Target, a RelE/ParE family toxin of a type II toxin-antitoxin system from Bacteroidota: MKRYTVVVSQTAERELSKLPARTVERIINVLKSLEQNPRPVSCRKLKGYKNLWRFRIGDYRVIYSIDDIILLVDVREAGHRKDIYNKL

Starting binder, a nanobody (VHH): QVQLVESGGGLVQPGGSLRLSCAASGFTGKGIAMGWYRQAPGKQRELVARFYSGGDTDYADSVKGRFTISGDNAKNTVYLQMNSLKPEDTAVYYCNAWTPLGPDINIYVEYWGQGTQVTVSS

Predicted structure:
């Protein structure tokens, strides 16, 4: 069974630090699960973008990419819906 | 504020050697891995070598036997000794570090340096 390393960009880490503690806890639980399965049914691939995936927790979205060769999940953004697609 | 500062890049002839250094500052905790990636014009950034705080290392196949990564865990510094350099090694070399997002969490924050140019040409 392959295990992915989950890393968070500096941008995403700063965004997480601004969120309510319970929301962060829920986001972290999903991120932990990506180690075992980076493409769970609750996530969606973003159309029109190269190799980006998203999951939602309330009004917040988390954007990440997957590299299956080096087994890496790279969390790019974590924030309120208003700012995601215009900066990718 | 975590910052990574690369040094040691430059112009060198084929067959020559360079030693890259990367010093990390502003860590509030201990880093668990530091390494080097490179990006040549028109290519994607690729892993060159990674040094783990436990002493393990990873190398890209293209540099095995020529490059050696080493680290000083107490100083959050990593070195890349590059020997037998080839024109194909020409790239911007970026320092990279992973540190835990929090205590007892198997998720890491990834930091990047600004890069140092290595050019191998006669």

The site combines strand residues Thr5 to Val8 and Leu72 of the target with helical residues including Gln10, Glu13, Ile28 and Leu31. The binder, numbered sequentially, meets it through CDR3. Binder Tyr108 and Glu110 form backbone hydrogen bonds with the target strand, while Trp98 lies against it. Binder Ile107 rests on target Val6, Ile28 and Leu31, Val109 on Glu13, and Tyr111 on Gln10.

All structures and binding effects here are computed, not measured. Each candidate is made from, and compared with, the best design so far, called the parent.

## Candidate 1: the middle of CDR3

With p.Ile105Leu + p.Asn106Thr + p.Ile107Val, the candidate is a poorer predicted binder. Binder Val107 keeps target Leu31 and adds Lys32 but loses Val6 and Ile28, the latter now met by binder Leu101. Leu105 loses a faint contact with target Lys32, and Thr106 only skims the surface. Looser packing may be the cause, though no single swap can be blamed.

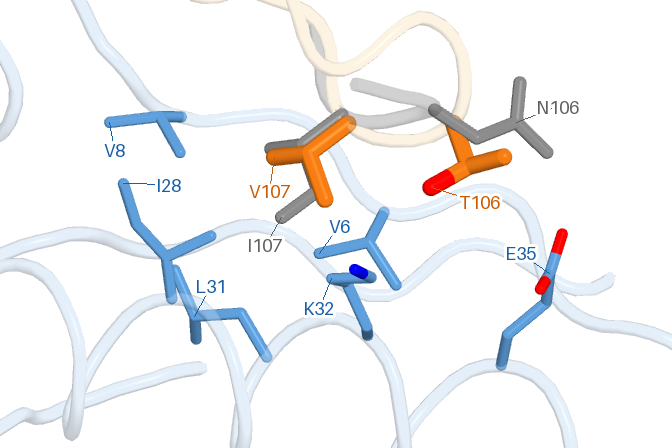
The swaps p.Ile107Val and p.Asn106Thr near target Val6, Ile28, Leu31 and Lys32, with old side chains gray, new ones orange and target residues blue. Here and below, any dashes link polar atoms that lie close in one sampled model; the text follows the consensus of the predictions, so the two can differ.

## Candidate 2: position 111

The swap p.Tyr111Leu is expected to hurt. The binder's tyrosine lies against target Gln10, which leucine hardly reaches. A new backbone hydrogen bond from binder Glu110 to Gln10 does not compensate, suggesting that a broad ring suits the glutamine better than a shorter, branched side chain.

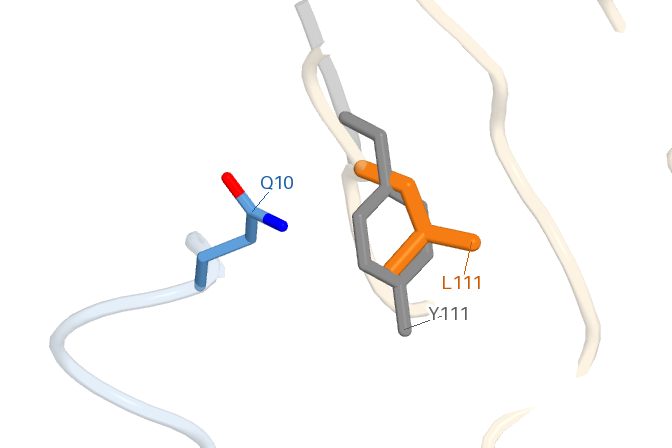
The swap p.Tyr111Leu beside target Gln10.

## Candidate 3: along the strand

Combining p.Tyr108Ile + p.Val109Leu + p.Tyr111His gives a poorer predicted binder. The backbone bonds at position 108 survive, and Ile108 and Leu109 add packing on target Val7 and Val8, respectively. However, His111 leaves target Gln10, and binder Trp98 loses target Thr5 and Leu72. The missing Gln10 contact echoes the previous candidate and may contribute.

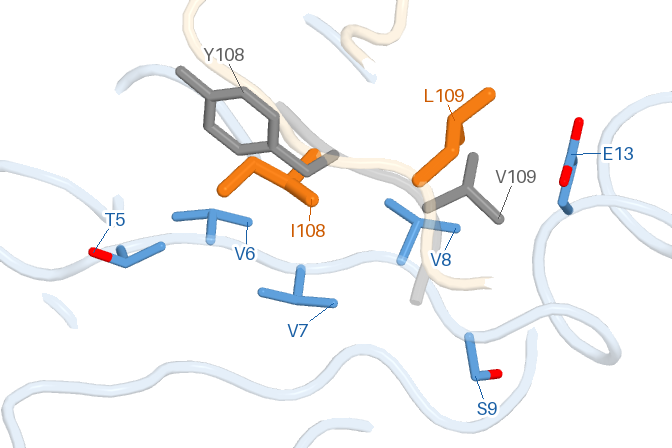
The swaps p.Tyr108Ile and p.Val109Leu with target Thr5 to Ser9 and Glu13.

## Candidate 4: position 106

On its own, p.Asn106Leu is expected to hurt. Binder Asn106 only grazes target Glu35, yet with leucine the complex cannot be modelled reliably. So faint a contact does not explain this; asparagine may help the loop hold its shape.

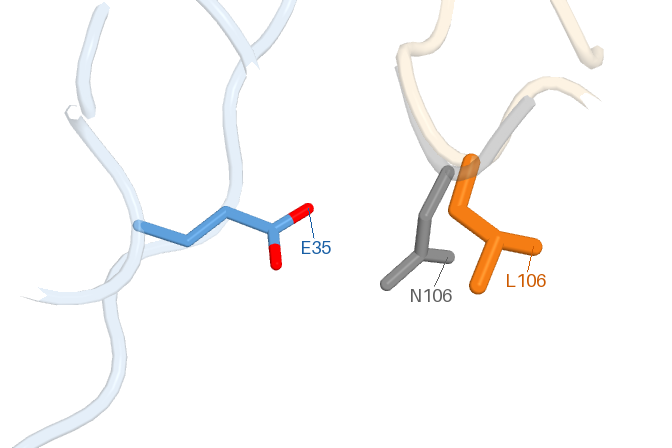
The swap p.Asn106Leu near target Glu35.

## Candidate 5: CDR2 and CDR3

The set p.Asp58Tyr + p.Ile105Leu + p.Glu110Ser yields a better predicted binder. Binder Glu110 sits close to target Asp74, a like charge. Serine removes that pairing and keeps the backbone bond to Val8, though it gives up packing on Val7. In CDR2, Tyr58 reaches target Ile70, which aspartate does not. Leu105 brushes target Ile28 and Lys32, and binder Leu101 gains Glu13.

Less repulsion and added nonpolar contact are both plausible causes. All three swaps are carried forward.

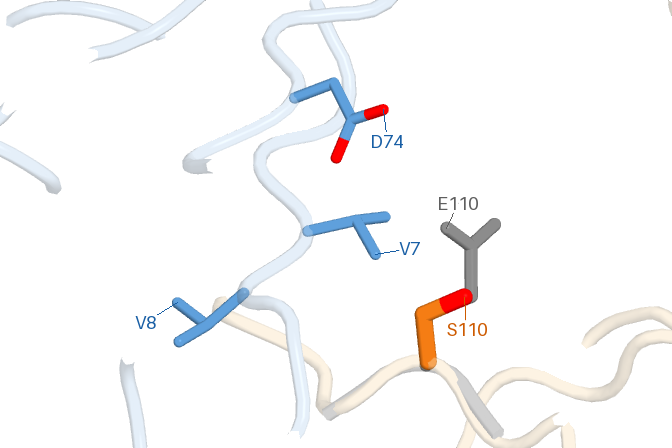
The swap p.Glu110Ser with target Val7, Val8 and Asp74.

## Candidate 6: positions 58, 106 and 109

A poorer predicted binder results from p.Tyr58Gln + p.Asn106Ser + p.Val109Leu. Ser106 gains a hydrogen bond to target Glu35, but Gln58 scarcely meets Ile70, and Leu109 keeps Glu13 while losing Gln10. Binder Ser110 picks up target Val7 as Leu101 leaves Glu13. The new polar bond apparently fails to repay the lost packing.

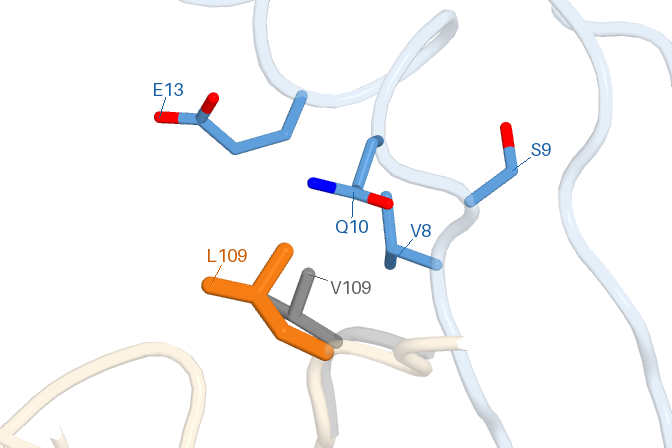
The swap p.Val109Leu near target Gln10 and Glu13.

## Candidate 7: facing the helix

Together, p.Asp56Ser + p.Gly102Arg + p.Ile107Val are expected to help. Where glycine offers no lasting contact, binder Arg102 forms a salt bridge with target Glu25 and lies against Ile28, using both its charged tip and its hydrocarbon stem. Val107 again trades Val6 and Ile28 for Lys32, while binder Leu101 and Leu105 close onto Ile28, and Leu105 onto Lys32. Position 56 stays clear of the target.

Fuller coverage of the helix may explain the gain. All three swaps enter the parent.

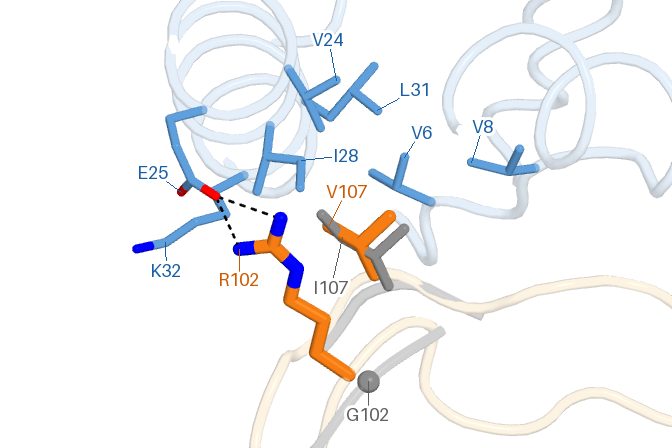
The swaps p.Ile107Val and p.Gly102Arg with target Glu25, Ile28, Leu31 and Lys32.

## Candidate 8: position 109

The swap p.Val109Ile leaves predicted binding about level. Both side chains branch next to the backbone, as suits a strand, and both rest on target Glu13. The extra carbon finds no new partner, and the parent keeps valine.

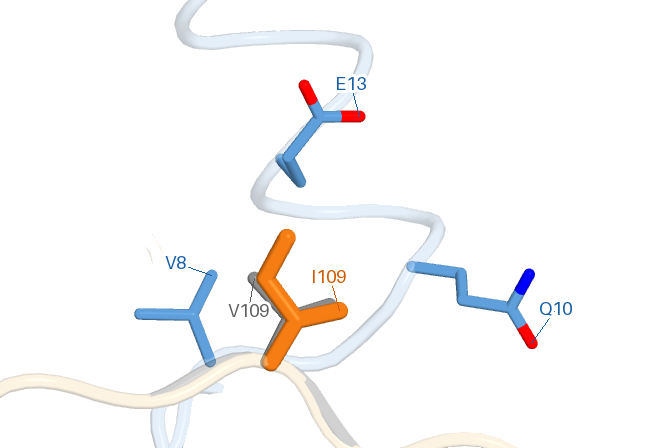
The swap p.Val109Ile near target Val8, Gln10 and Glu13.

## Candidate 9: position 98

With p.Trp98Gly, predicted binding is essentially unchanged. The binder loses its tryptophan's packing on target Thr5, Val7 and Leu72, and Tyr108 loses Thr5. Other binder residues step in: Met34 meets target Val7, Arg50 meets Ile70, and Tyr52 hydrogen bonds to the backbone of Ile69. This resettling probably offsets the loss. Trp98 stays in the parent.

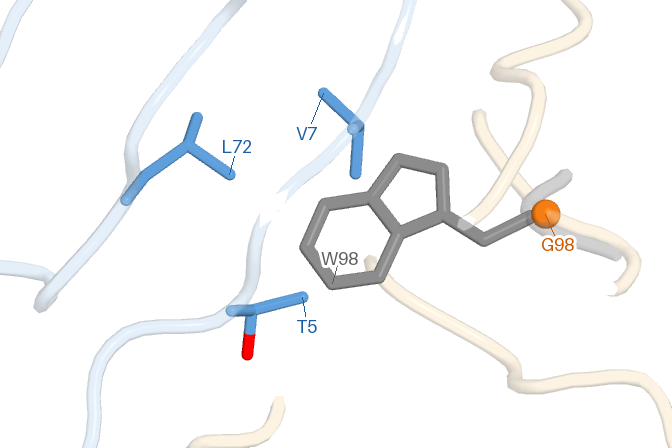
The swap p.Trp98Gly with target Thr5, Val7 and Leu72.

## Candidate 10: CDR1 and CDR3

The combination p.Ile32Phe + p.Leu101Val + p.Ser110Thr is a much poorer predicted binder. In the parent, Ile32 grazes target Thr5, Leu101 covers Ile28, and Ser110 bonds to the Val8 backbone. The candidate has no dependable docked structure. Shortening Leu101 or adding a branch at 110 could disturb the fit, but the cause is unresolved.

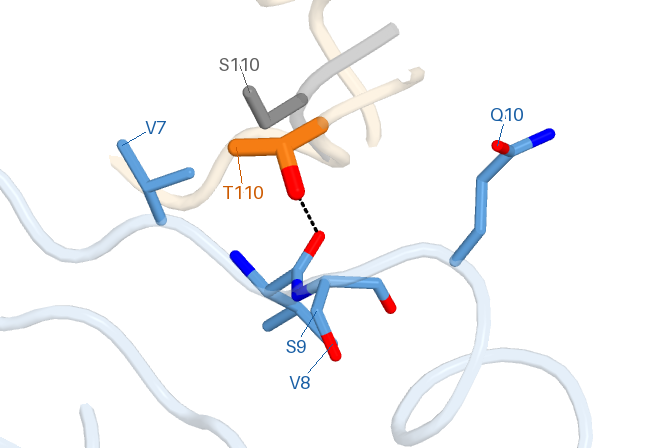
The swap p.Ser110Thr beside target Val7 to Gln10.

## Candidate 11: position 32

Alone, p.Ile32Tyr makes a better predicted binder. Isoleucine at this CDR1 position brushes target Thr5, whereas tyrosine has no persistent contact with the target. The one contact gained lies elsewhere, between binder Ser110 and target Val7. The benefit may therefore be indirect, perhaps through support of CDR3. Tyr32 is carried forward.

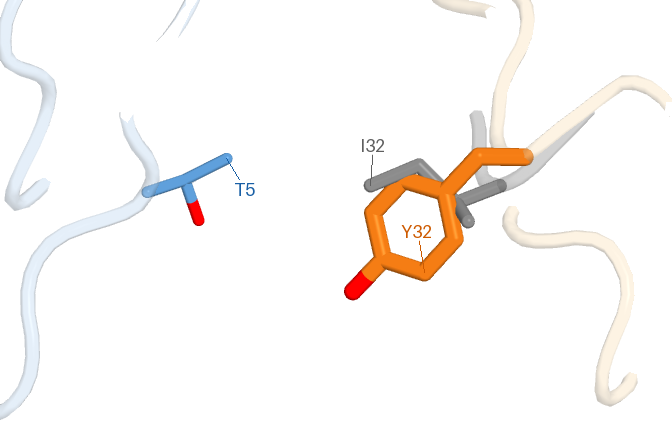
The swap p.Ile32Tyr near target Thr5.

## Candidate 12: positions 98, 109 and 110

The swaps p.Trp98Leu + p.Val109Arg + p.Ser110Ile are expected to hurt greatly. Arg109 adds a salt bridge to target Glu13, and Ile110 retains the Val7 packing and Val8 backbone bond. Binder Tyr37 gains target Ile70, and Leu101 gains Glu13. Leu98, however, only skims Thr5 and Val7 and misses Leu72.

Since glycine is tolerated at 98, lost bulk alone is an unlikely explanation, and the contacts do not account for so large a drop.

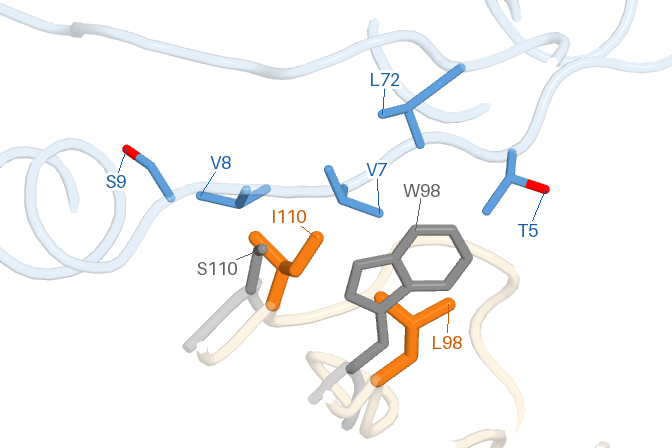
The swaps p.Ser110Ile and p.Trp98Leu with target Thr5, Val7, Val8 and Leu72.

## Candidate 13: positions 101, 102 and 108

With p.Leu101Val + p.Arg102Glu + p.Tyr108Ser, the design is a far poorer predicted binder. No trustworthy arrangement of the complex emerges. Glu102 would put a negative charge where arginine pairs with target Glu25, and the smaller Val101 and Ser108 would offer less surface to target Ile28 and Thr5. Any of these could contribute.

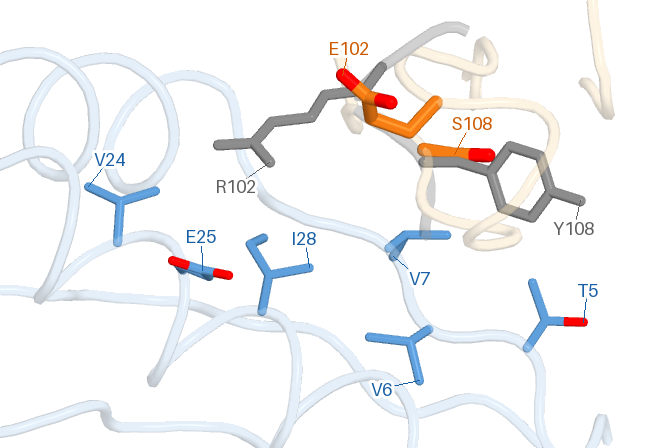
The swaps p.Tyr108Ser and p.Arg102Glu with target Thr5, Val6, Glu25 and Ile28.

## Candidate 14: positions 31, 102 and 107

Predicted binding holds about steady with p.Gly31Ile + p.Arg102Ala + p.Val107Ile. Ala102 gives up the salt bridge to target Glu25 and the packing on Ile28, which binder Leu101 also leaves. Ile107 reaches Ile28 in place of Lys32, keeping Val6 and Leu31, while position 31 of the binder stays off the target.

The salt bridge is thus dispensable in this setting, perhaps because isoleucine takes over at Ile28. The parent stands.

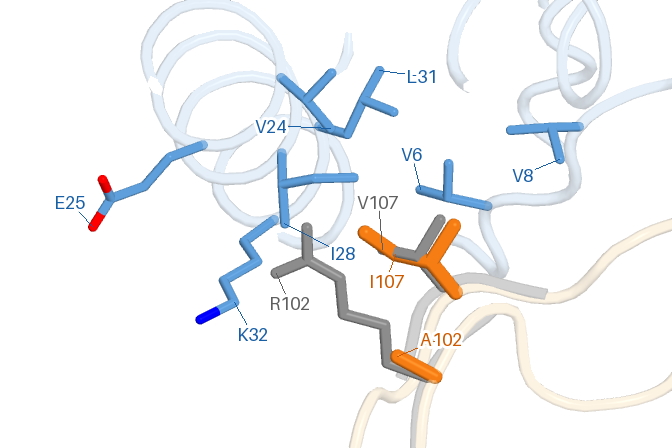
The swaps p.Val107Ile and p.Arg102Ala with target Val6, Glu25, Ile28, Leu31 and Lys32.

## Candidate 15: positions 102, 108 and 111

A much poorer predicted binder comes from p.Arg102Lys + p.Tyr108Leu + p.Tyr111Asn. Despite its positive charge, Lys102 forms no bridge to target Glu25 and only grazes Ile28. Leu108 keeps its backbone bonds and adds target Val7, which binder Ser110 loses. Asn111 hardly meets target Gln10. Weakened contact at both the helix and Gln10 may add up.

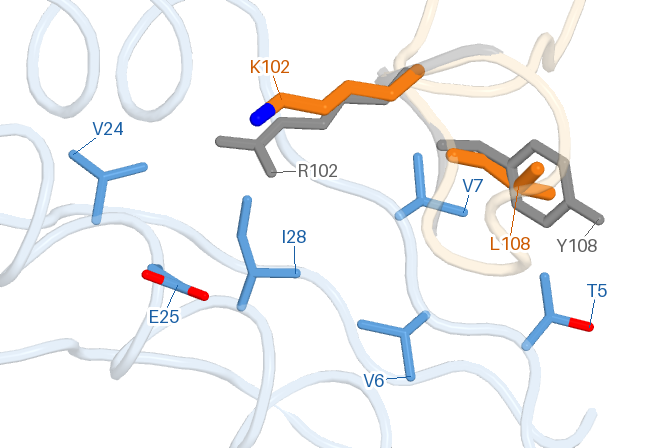
The swaps p.Tyr108Leu and p.Arg102Lys with target Thr5, Val7, Glu25 and Ile28.

## Candidate 16: aromatic side chains in CDR3

The set p.Trp98Tyr + p.Asn106Phe + p.Val107Tyr is expected to hurt severely. The binder's placement becomes too uncertain to read contacts from. Tyrosine may be too large for the space that Val107 fills among target Val6, Leu31 and Lys32. Phe106 also repeats the nonpolar replacement of asparagine that is unfavorable in candidate 4.

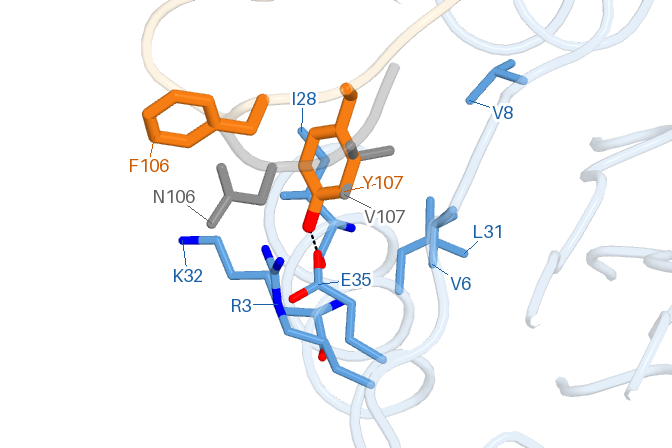
The swaps p.Val107Tyr and p.Asn106Phe near target Arg3, Val6, Leu31 and Lys32.

## The resulting design

The best design overall is candidate 11: QVQLVESGGGLVQPGGSLRLSCAASGFTGKGYAMGWYRQAPGKQRELVARFYSGGSTYYADSVKGRFTISGDNAKNTVYLQMNSLKPEDTAVYYCNAWTPLRPDLNVYVSYWGQGTQVTVSS

It carries p.Ile32Tyr + p.Asp56Ser + p.Asp58Tyr + p.Gly102Arg + p.Ile105Leu + p.Ile107Val + p.Glu110Ser and is a far better predicted binder than the start, with a confidently modelled interface. In this complex, target Ile70 is met by binder framework residue Leu47 rather than Tyr58.

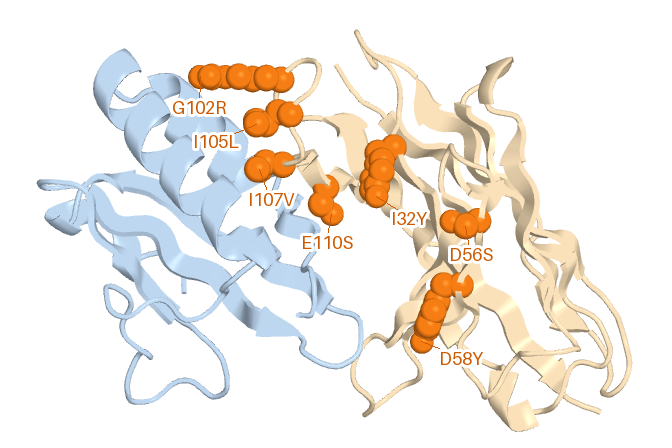
The final complex, with the target pale blue, the binder pale orange and side chains that differ from the start as orange spheres.

## What this target wants

The predictions favor a CDR3 whose backbone at 108 and 110 pairs with target Val6 and Val8. Along that stretch they favor tyrosine at 108 over Thr5, valine or isoleucine at 109 against Glu13, a small uncharged serine at 110, and tyrosine at 111 on Gln10. Trp98 covers target Thr5, Val7 and Leu72, although other contacts can substitute for it.

On the helix, they favor nonpolar cover of target Ile28, Leu31 and the stem of Lys32, supplied by leucines at 101 and 105 and valine or isoleucine at 107. Arg102 complements target Glu25 but is not indispensable. Tyr32 is favored without a steady target contact of its own.

The clearest swaps to avoid are leucine at 106 and at 111, each expected to hurt alone. Acidic residues at 102 or 110, a branched residue at 110, valine at 101 and a ring at 107 are also suspect, though that evidence comes only from combined swaps.